Researcher: The target is the protein component of ribonuclease P from Cytophagales: MKEQEYKSLPATFSKSERLKRDKRIKELFQKGSSFFLYPLLIKYMESPVPEGVNQILFSVSKKNFKRAVDRNLLRRRMFEAYRLHKHTLRSLPDQENFLLIAYIYVGKEKATYQLIERQLIAALKRLNDVKSAKT

The starting design is an 84-residue minibinder: HELTPREKLRQEAKKEFRKLLKAYDKNETSEEDLEEKVKEFVKKGLTEQEAMNILTMQAYELNSEKLYKAVGRLQDKFEKEENQ

The two are predicted to dock like this:
């Protein structure tokens, strides 16, 4: 009992947390709310998610970065920042709605991990404020 | 099959915002004109959040840093007005 309370849990990201279903992605981009935290664009919406978790996608435009290695680097930076800091998102008991979130890299240059992390932390704080404004 | 009035309004906003953003990118209009267009569609029945989301996504599709910054400033301005 006491040993479980003292152990830290690893920061994880399960397959169920990946936003992959085309219908959900289309609805997010059509109806979701958005804000800029340059170099990120964040789109989000509440949705019934049978998997019982928030679902996330990370996107980098081929228009801005022709090389796959550059796009993969930026996606990995956003992914790591989310994985390490997602615990700050509040969850409610008996929650039926979860967030669908797209983190979209809109910068023209490869931002450092530190800048991406700072902006992703700020995005999580703003997402918490949106959840707190509802009953 | 016909679009609902709200779906038609969103489509109209999309077309008008894209047109005005292209003009802004060419220095043919002002940030104040963007703001006025957003307020026009709010008067027509969109929420401010809906209108700003449509504007944001049109700026994203046009892939212009100038537009991202202009839309970001409008977002900040509307947030300040809400807090005052």
């Amino acid at each position: 009992m006491k040993e479980q309370e003292y152990k830290s849990l690893p920061a994880t990201f399960s397959k169920s947390e990946r936003l992959k279903r085309d219908k959900r992605i289309k609805e997010l981009f059509q109806k979701g709310s958005s804000f800029f935290l340059y170099p990120l664009l964040i789109k989000y919406m509440e949705s019934p998610v049978p998997e019982g978790v928030n679902q996330i996608l990370f996107s980098v435009s081929k228009k801005n970065f022709k090389r796959a290695v550059d796009r993969n680097l930026l996606r990995r930076r956003m992914f790591e920042a989310y994985r390490l800091h997602k615990h700050t998102l509040r969850s409610l008991p008996d929650q039926e709605n979860f967030l669908l979130i797209a983190y979209i890299y809109v910068g023209k240059e490869k931002a450092t991990y530190q800048l991406i992390e700072r902006q992703l932390i700020a995005a999580l704080k703003r997402l918490n404020d949106v959840k707190s404004a509802k009953t | 099959h016909e679009l609902t009035p709200r779906e038609k309004l969103r489509q109209e906003a999309k077309k008008e915002f894209r047109k005005l953003l292209k003009a802004y990118d060419k220095n043919e209009t002002s940030e104040e004109d963007l703001e006025e267009k957003v307020k026009e569609f709010v008067k027509k029945g969109l929420t401010e959040q809906e209108a700003m989301n449509i504007l944001t996504m049109q700026a994203y599709e046009l892939n212009s840093e100038k537009l991202y910054k202009a839309v970001g400033r409008l977002q900040d301005k509307f947030e300040k007005e809400e807090n005052q």

Where does it sit?

Modeller: Its third and fourth helices cover the target strand running from S33 to F36, along with nearby L41 and loop residues Y38 and V106. Around the edges are the target's K31 and G32, loop residues K63, N64 and K108, and a helix bearing R126. All structures here, and all verdicts on binding, are computed rather than measured. Each mutant is compared with the parent, the best design so far.

Researcher: Binder Q49, in helix 3, lies against target S33 and hydrogen-bonds to it. If I drop Q49L from the panel, do I miss a better binder?

Modeller: No, predicted binding is about the same, so the parent stays. Leucine still touches S33 without the hydrogen bond, which suggests that bond contributes little.

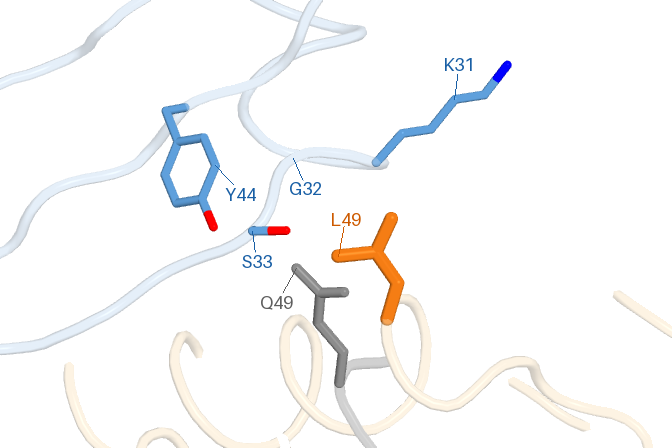
Q49L beside target K31, G32 and S33, with the old side chain gray, the new one orange and target residues blue. Dashes in these pictures mark polar contacts in a single prediction; the discussion ignores those that don't recur across predictions.

Researcher: Binder E65, in helix 4, rests on target Y38. Does E65Y cost us anything?

Modeller: No, modelled binding holds, though without a gain we keep E65. Tyrosine also rests on Y38, and pairing the rings apparently adds nothing.

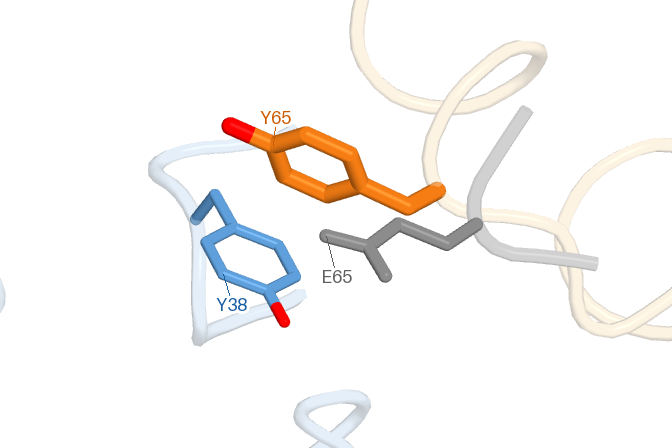
E65Y beside target Y38.

Researcher: Binder Y60, in helix 3, covers target L41, I104 and V106. What is the expected outcome of Y60L?

Modeller: Probably unchanged binding, and Y60 stays. Leucine misses I104 but reaches the other two, so a smaller hydrophobic group seems sufficient.

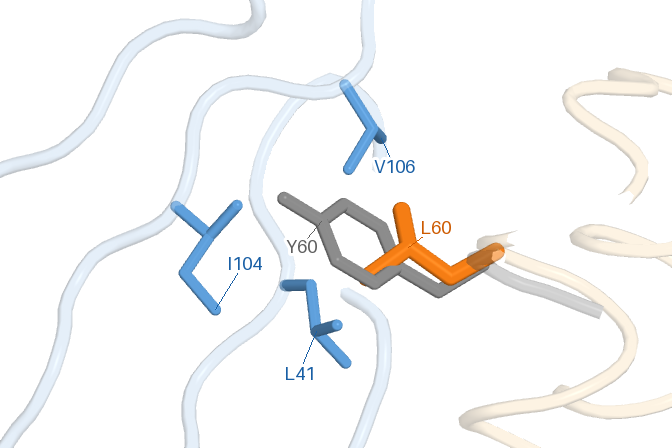
Y60L with target L41, I104 and V106.

Researcher: Binder M57, in helix 3, leans on target K43, and E65 on Y38. Can I leave out M57L with E65L?

Modeller: Yes, predicted binding declines. The mutant has no reliable placement on the target. Branched leucine may fit less well than the flexible originals, but neither mutation can be singled out.

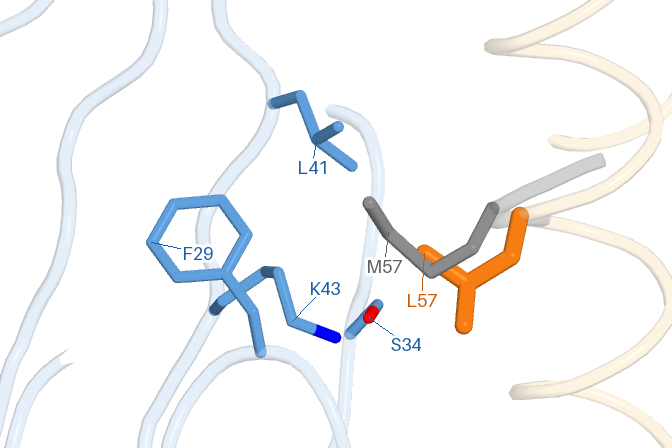
M57L near target S34, L41 and K43.

Researcher: Binder V42 in helix 2 and D76 in helix 4 make no lasting target contact. Is there a cost to V42I with D76Y?

Modeller: No, it gains predicted binding and becomes the parent. I42 stays off the target, Y76 grazes target R126, and binder Q49 now hydrogen-bonds to the target's K31 backbone. The ring may offer arginine a surface, or isoleucine may firm up the fold; the credit can't be divided.

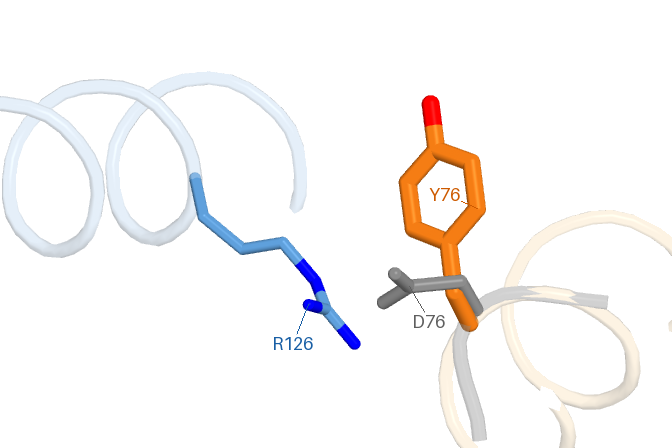
D76Y beside target R126, with the old binder laid onto the new pose.

Researcher: In helix 3 of this parent, N53 brushes target G32, S34 and K43, while Y60 covers L41 and V106. What should we expect from N53Y with Y60N?

Modeller: Probably greatly diminished binding, so both are discarded. No dependable pose emerges. Polar asparagine may suit the hydrophobic patch poorly, unlike leucine earlier, or tyrosine may crowd position 53.

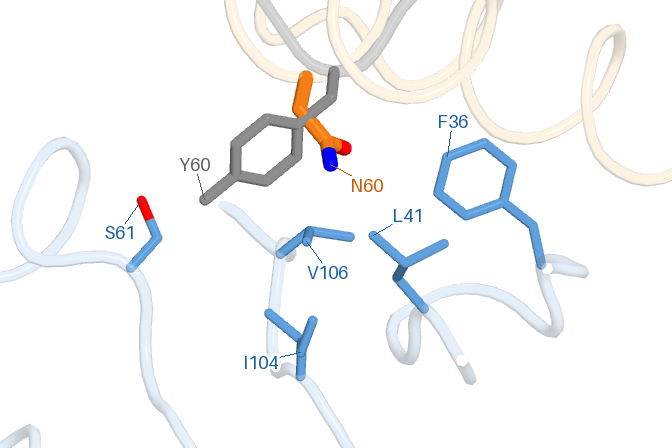
Y60N with target L41, I104 and V106.

Researcher: Binder E65 sits on target Y38, and N83, at the end of helix 4, has no steady contact. Would skipping E65Y with N83W lose us a better binder?

Modeller: No, modelled binding falls. Y65 keeps the Y38 contact and W83 finds no stable partner, so the contacts don't explain it. E65Y alone was neutral, which points toward the tryptophan, but that was on another parent.

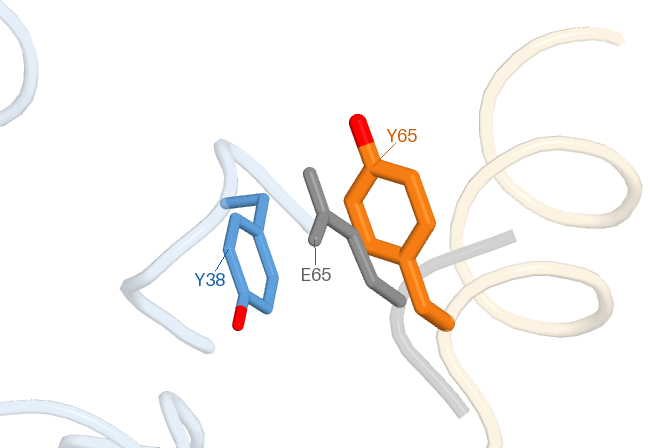
E65Y next to target Y38.

Researcher: Binder Q49 currently hydrogen-bonds to the backbone of target K31. Does Q49K cost anything?

Modeller: No, it brings a large predicted gain and is the new parent. Lysine keeps that bond and also lies along target G32, while binder N63 picks up target K63. Its long chain plausibly combines surface contact with a donor group, which leucine lacked.

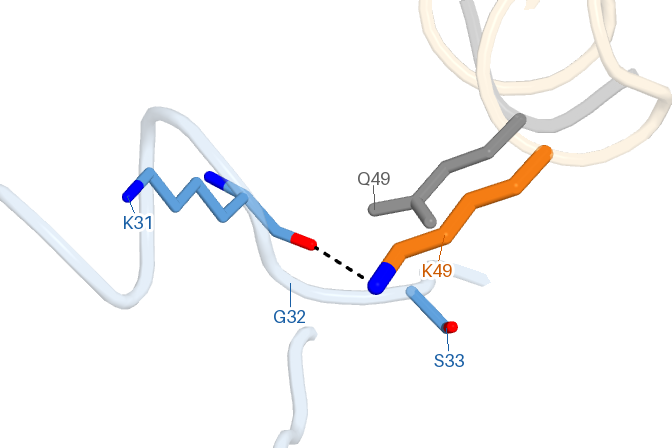
Q49K with target K31, G32 and S33.

Researcher: Binder N63, in the loop between helices 3 and 4, touches target K63, hydrogen-bonds to N64, and bonds through its backbone to K108. Binder V71, in helix 4, contacts target F36. What is expected of N63D with V71E?

Modeller: Probably far weaker binding, so the parent stands. The placement is uncertain. A charge against phenylalanine is likely costly, and aspartate lacks asparagine's side-chain donor, so either could be responsible.

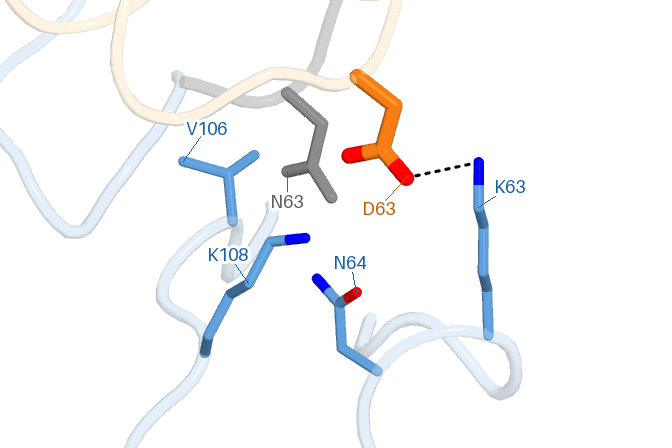
N63D among target K63, N64, V106 and K108.

Researcher: N63L with E65S alters that same loop contact and the binder residue on target Y38. Can I drop it?

Modeller: Yes, predicted binding falls steeply, with no trustworthy pose. Leucine's side chain cannot hydrogen-bond to target N64, and serine offers Y38 little surface; both may matter.

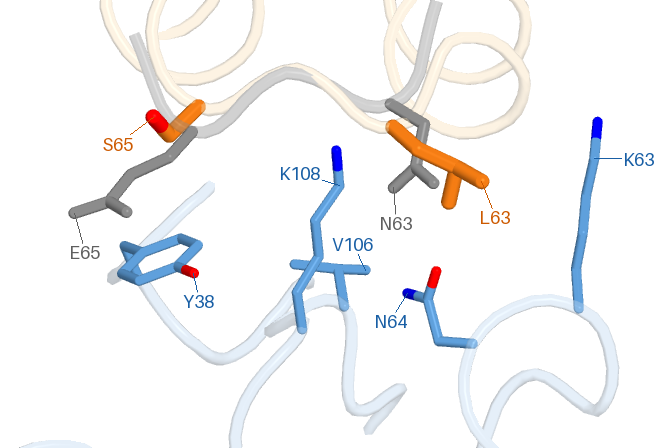
N63L and E65S with target Y38, K63, N64 and K108.

Researcher: Binder G72, in helix 4, only just reaches target F36. Do we pay for G72N?

Modeller: Yes, much of the predicted binding is lost, so glycine stays. Asparagine presses on F36 and binder Y60 regains target I104, but the binder's K49 lets go of target K31, and its Y60 and N63 of target K63. Added bulk probably shifts the whole binder.

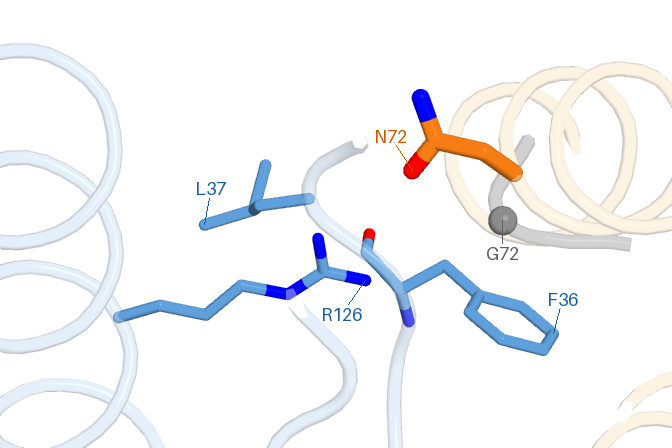
G72N near target F36, L37 and R126.

Researcher: Binder V71 contacts target F36, and binder N83 now skims A133. What is the outlook for V71D with N83I?

Modeller: Probably much poorer binding; neither is kept. The mutant can't be placed with confidence. Both mutants with an acid at 71 fare badly, consistent with F36 preferring a nonpolar neighbour, though each carries a second mutation.

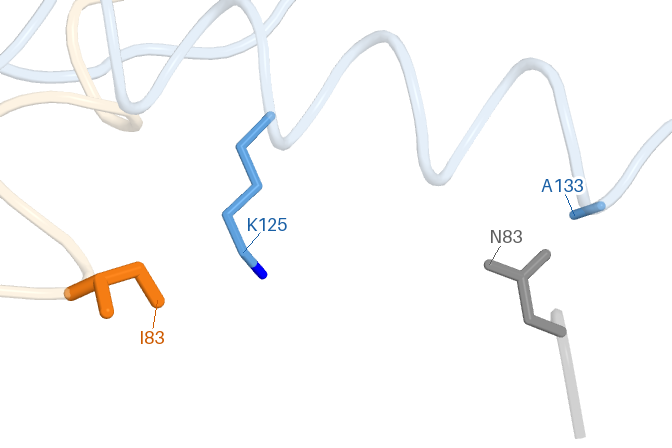
N83I near target K125 and A133, with the mutant laid onto the earlier design's pose.

Researcher: Binder E61, in helix 3, lightly contacts target K63, and E65 meets Y38. Would I miss anything by dropping E61F with E65Y?

Modeller: No, computed binding is far worse and the pose unresolved. Since E65Y was tolerated on the starting design, I suspect the loss of an acid near lysine, but E61F isn't tested alone.

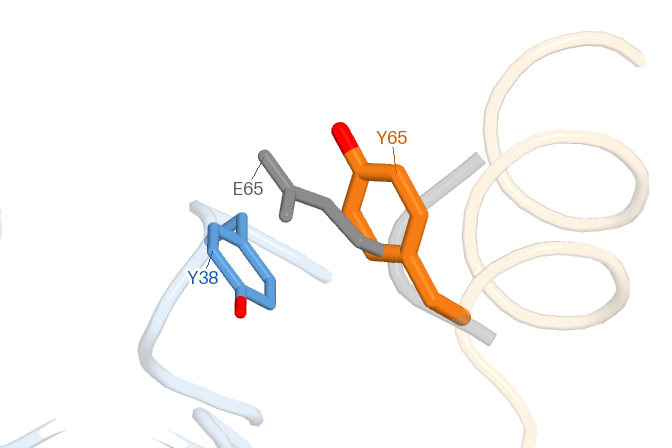
E65Y alongside target Y38.

Researcher: Back to binder N63, with its links to target K63, N64 and K108. Does N63M alone carry a cost?

Modeller: Yes, a large predicted one, so N63 remains. Methionine keeps the K63 and K108 contacts but not the N64 bond. Binder N53 gains a bond to target S34, while binder Y60 and Q75 lose theirs to target K63 and F36. Asparagine's compact amide seems to help seat the interface.

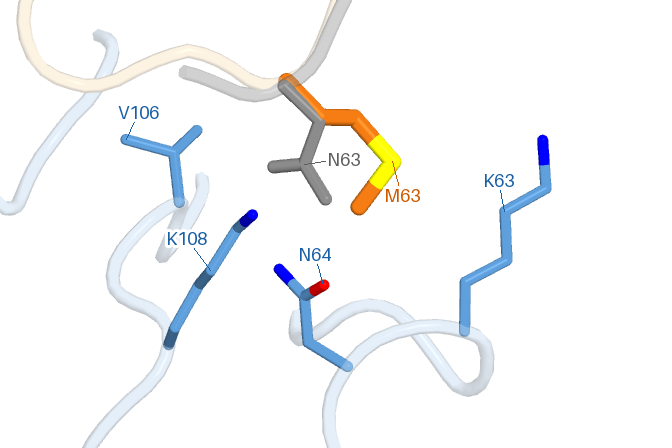
N63M among target K63, N64, V106 and K108.

Researcher: Binder Q75, in helix 4, lies on target F35 and hydrogen-bonds to the F36 backbone. What is expected for Q75E?

Modeller: Probably sharply reduced binding, and we keep glutamine. Glutamate retains both contacts, yet binder K49 loses target K31 and G32, and binder Y60 its bond to K63. A charge may sit poorly against this strand, though the local contacts don't show why.

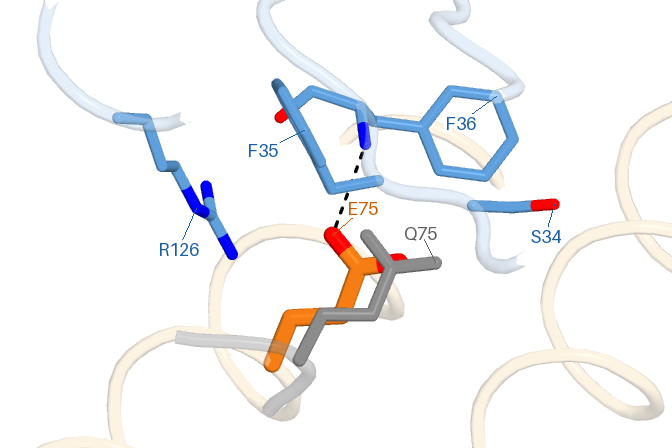
Q75E with target S34, F35, F36 and R126.

Researcher: Binder E48, in helix 3, has no steady contact, while Y68, in helix 4, spans target F36, Y38 and V106. If I drop E48L with Y68M, do I miss a better binder?

Modeller: Yes, keep it; it is predicted to bind better and becomes the parent. Methionine reaches the same residues, L48 stays off the target, and binder N63 loses target K63. A flexible chain may fit between the rings better, but leucine could equally be stabilising its helix.

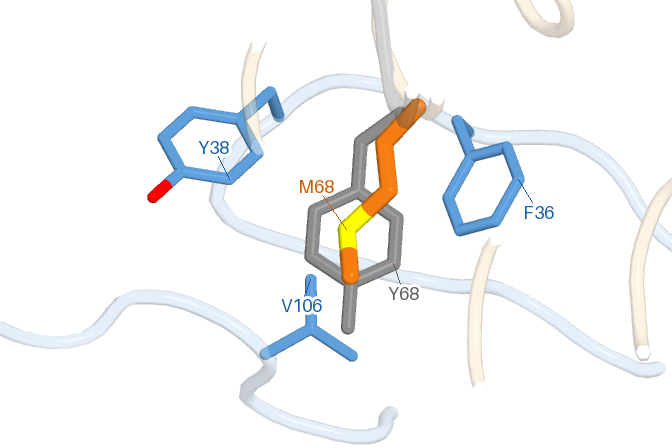
Y68M with target F36, Y38 and V106.

Researcher: Binder A59, in helix 3, touches target F36, and M68 spans F36, Y38 and V106. Is anything sacrificed with A59G and M68K?

Modeller: Yes, modelled binding collapses, so the parent stays. There is no credible pose. Glycine removes a methyl group and can loosen a helix, while lysine brings charge into a hydrophobic patch; either might do it.

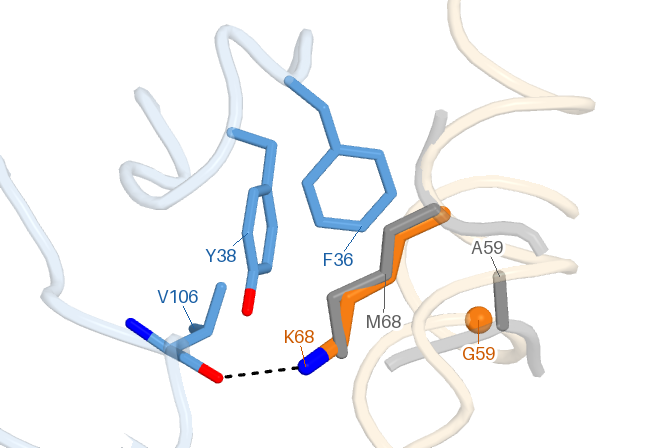
M68K and A59G with target F36, Y38 and V106.

Researcher: Binder Q75 still holds target F35 and the F36 backbone. What should Q75D do?

Modeller: Probably diminish binding, so it isn't adopted. Aspartate leaves both for a salt bridge with target R126. Binder N53 and Y60 gain contacts along the strand, but the binder's K49 loses target K31 and its E79 loses V130. As with glutamate, an acid seems a poor substitute for the neutral amide.

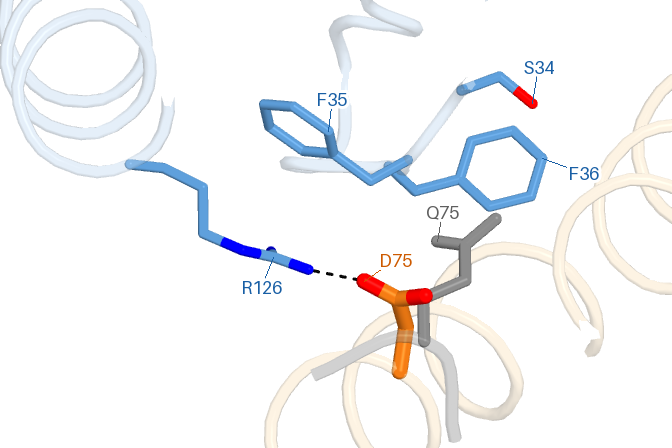
Q75D with target S34, F35, F36 and R126.

Researcher: In this parent, binder G72 sits just within reach of target F36 and R126. Can I omit G72N on this background?

Modeller: Yes, predicted binding again drops a long way. Asparagine contacts F36 and hydrogen-bonds to R126, and binder N53 and Y60 gain strand contacts. However, the binder's Q75 loses its bond to target F36, its Y76 loses R126, and its E79 loses V130. The side chain probably wedges helix 4 away.

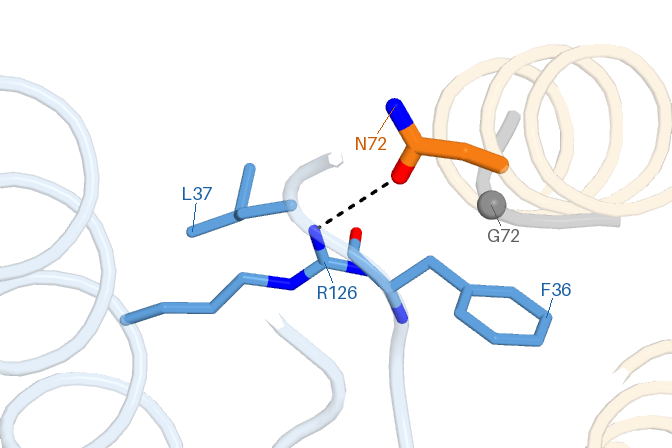
G72N beside target F36, L37 and R126.

Researcher: Which design comes out best?

Modeller: The one carrying V42I, E48L, Q49K, Y68M and D76Y. It has a confidently modelled interface and is predicted to bind far better than the start.

Its sequence is: HELTPREKLRQEAKKEFRKLLKAYDKNETSEEDLEEKVKEFIKKGLTLKEAMNILTMQAYELNSEKLMKAVGRLQYKFEKEENQ

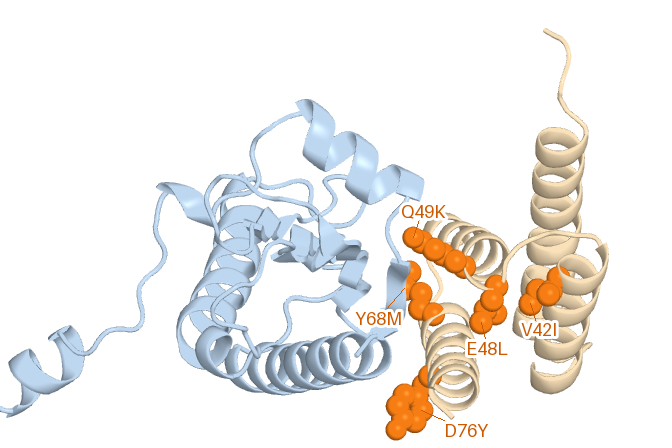
The whole final complex, with the target pale blue, the binder pale orange and side chains that differ from the start as orange spheres.

Researcher: What does this target want from a binder?

Modeller: The predictions favor uncharged cover for target F36, Y38 and V106, supplied by the binder's T56, A59, Y60, M68 and V71. Position 60 tolerated leucine as well as tyrosine, and glycine at 72 appears to allow a close approach.

Around that centre, they favor lysine at binder 49 for the target's K31 backbone and G32, asparagine at 63 for target N64, and glutamine at 75 for target F35 and the F36 backbone. Binder N53 also bonds to the target's G32 backbone, binder E65 and K69 flank target Y38, and binder Y76 and E79 meet target R126, the latter through a salt bridge.

They argue against asparagine at binder 72, methionine at 63 and acids at 75, even though the target is rich in basic residues. Charges at 68 or 71 also look unfavorable, on the weaker evidence of paired mutations. A new local contact is no predicted bargain when it disturbs the rest of the interface.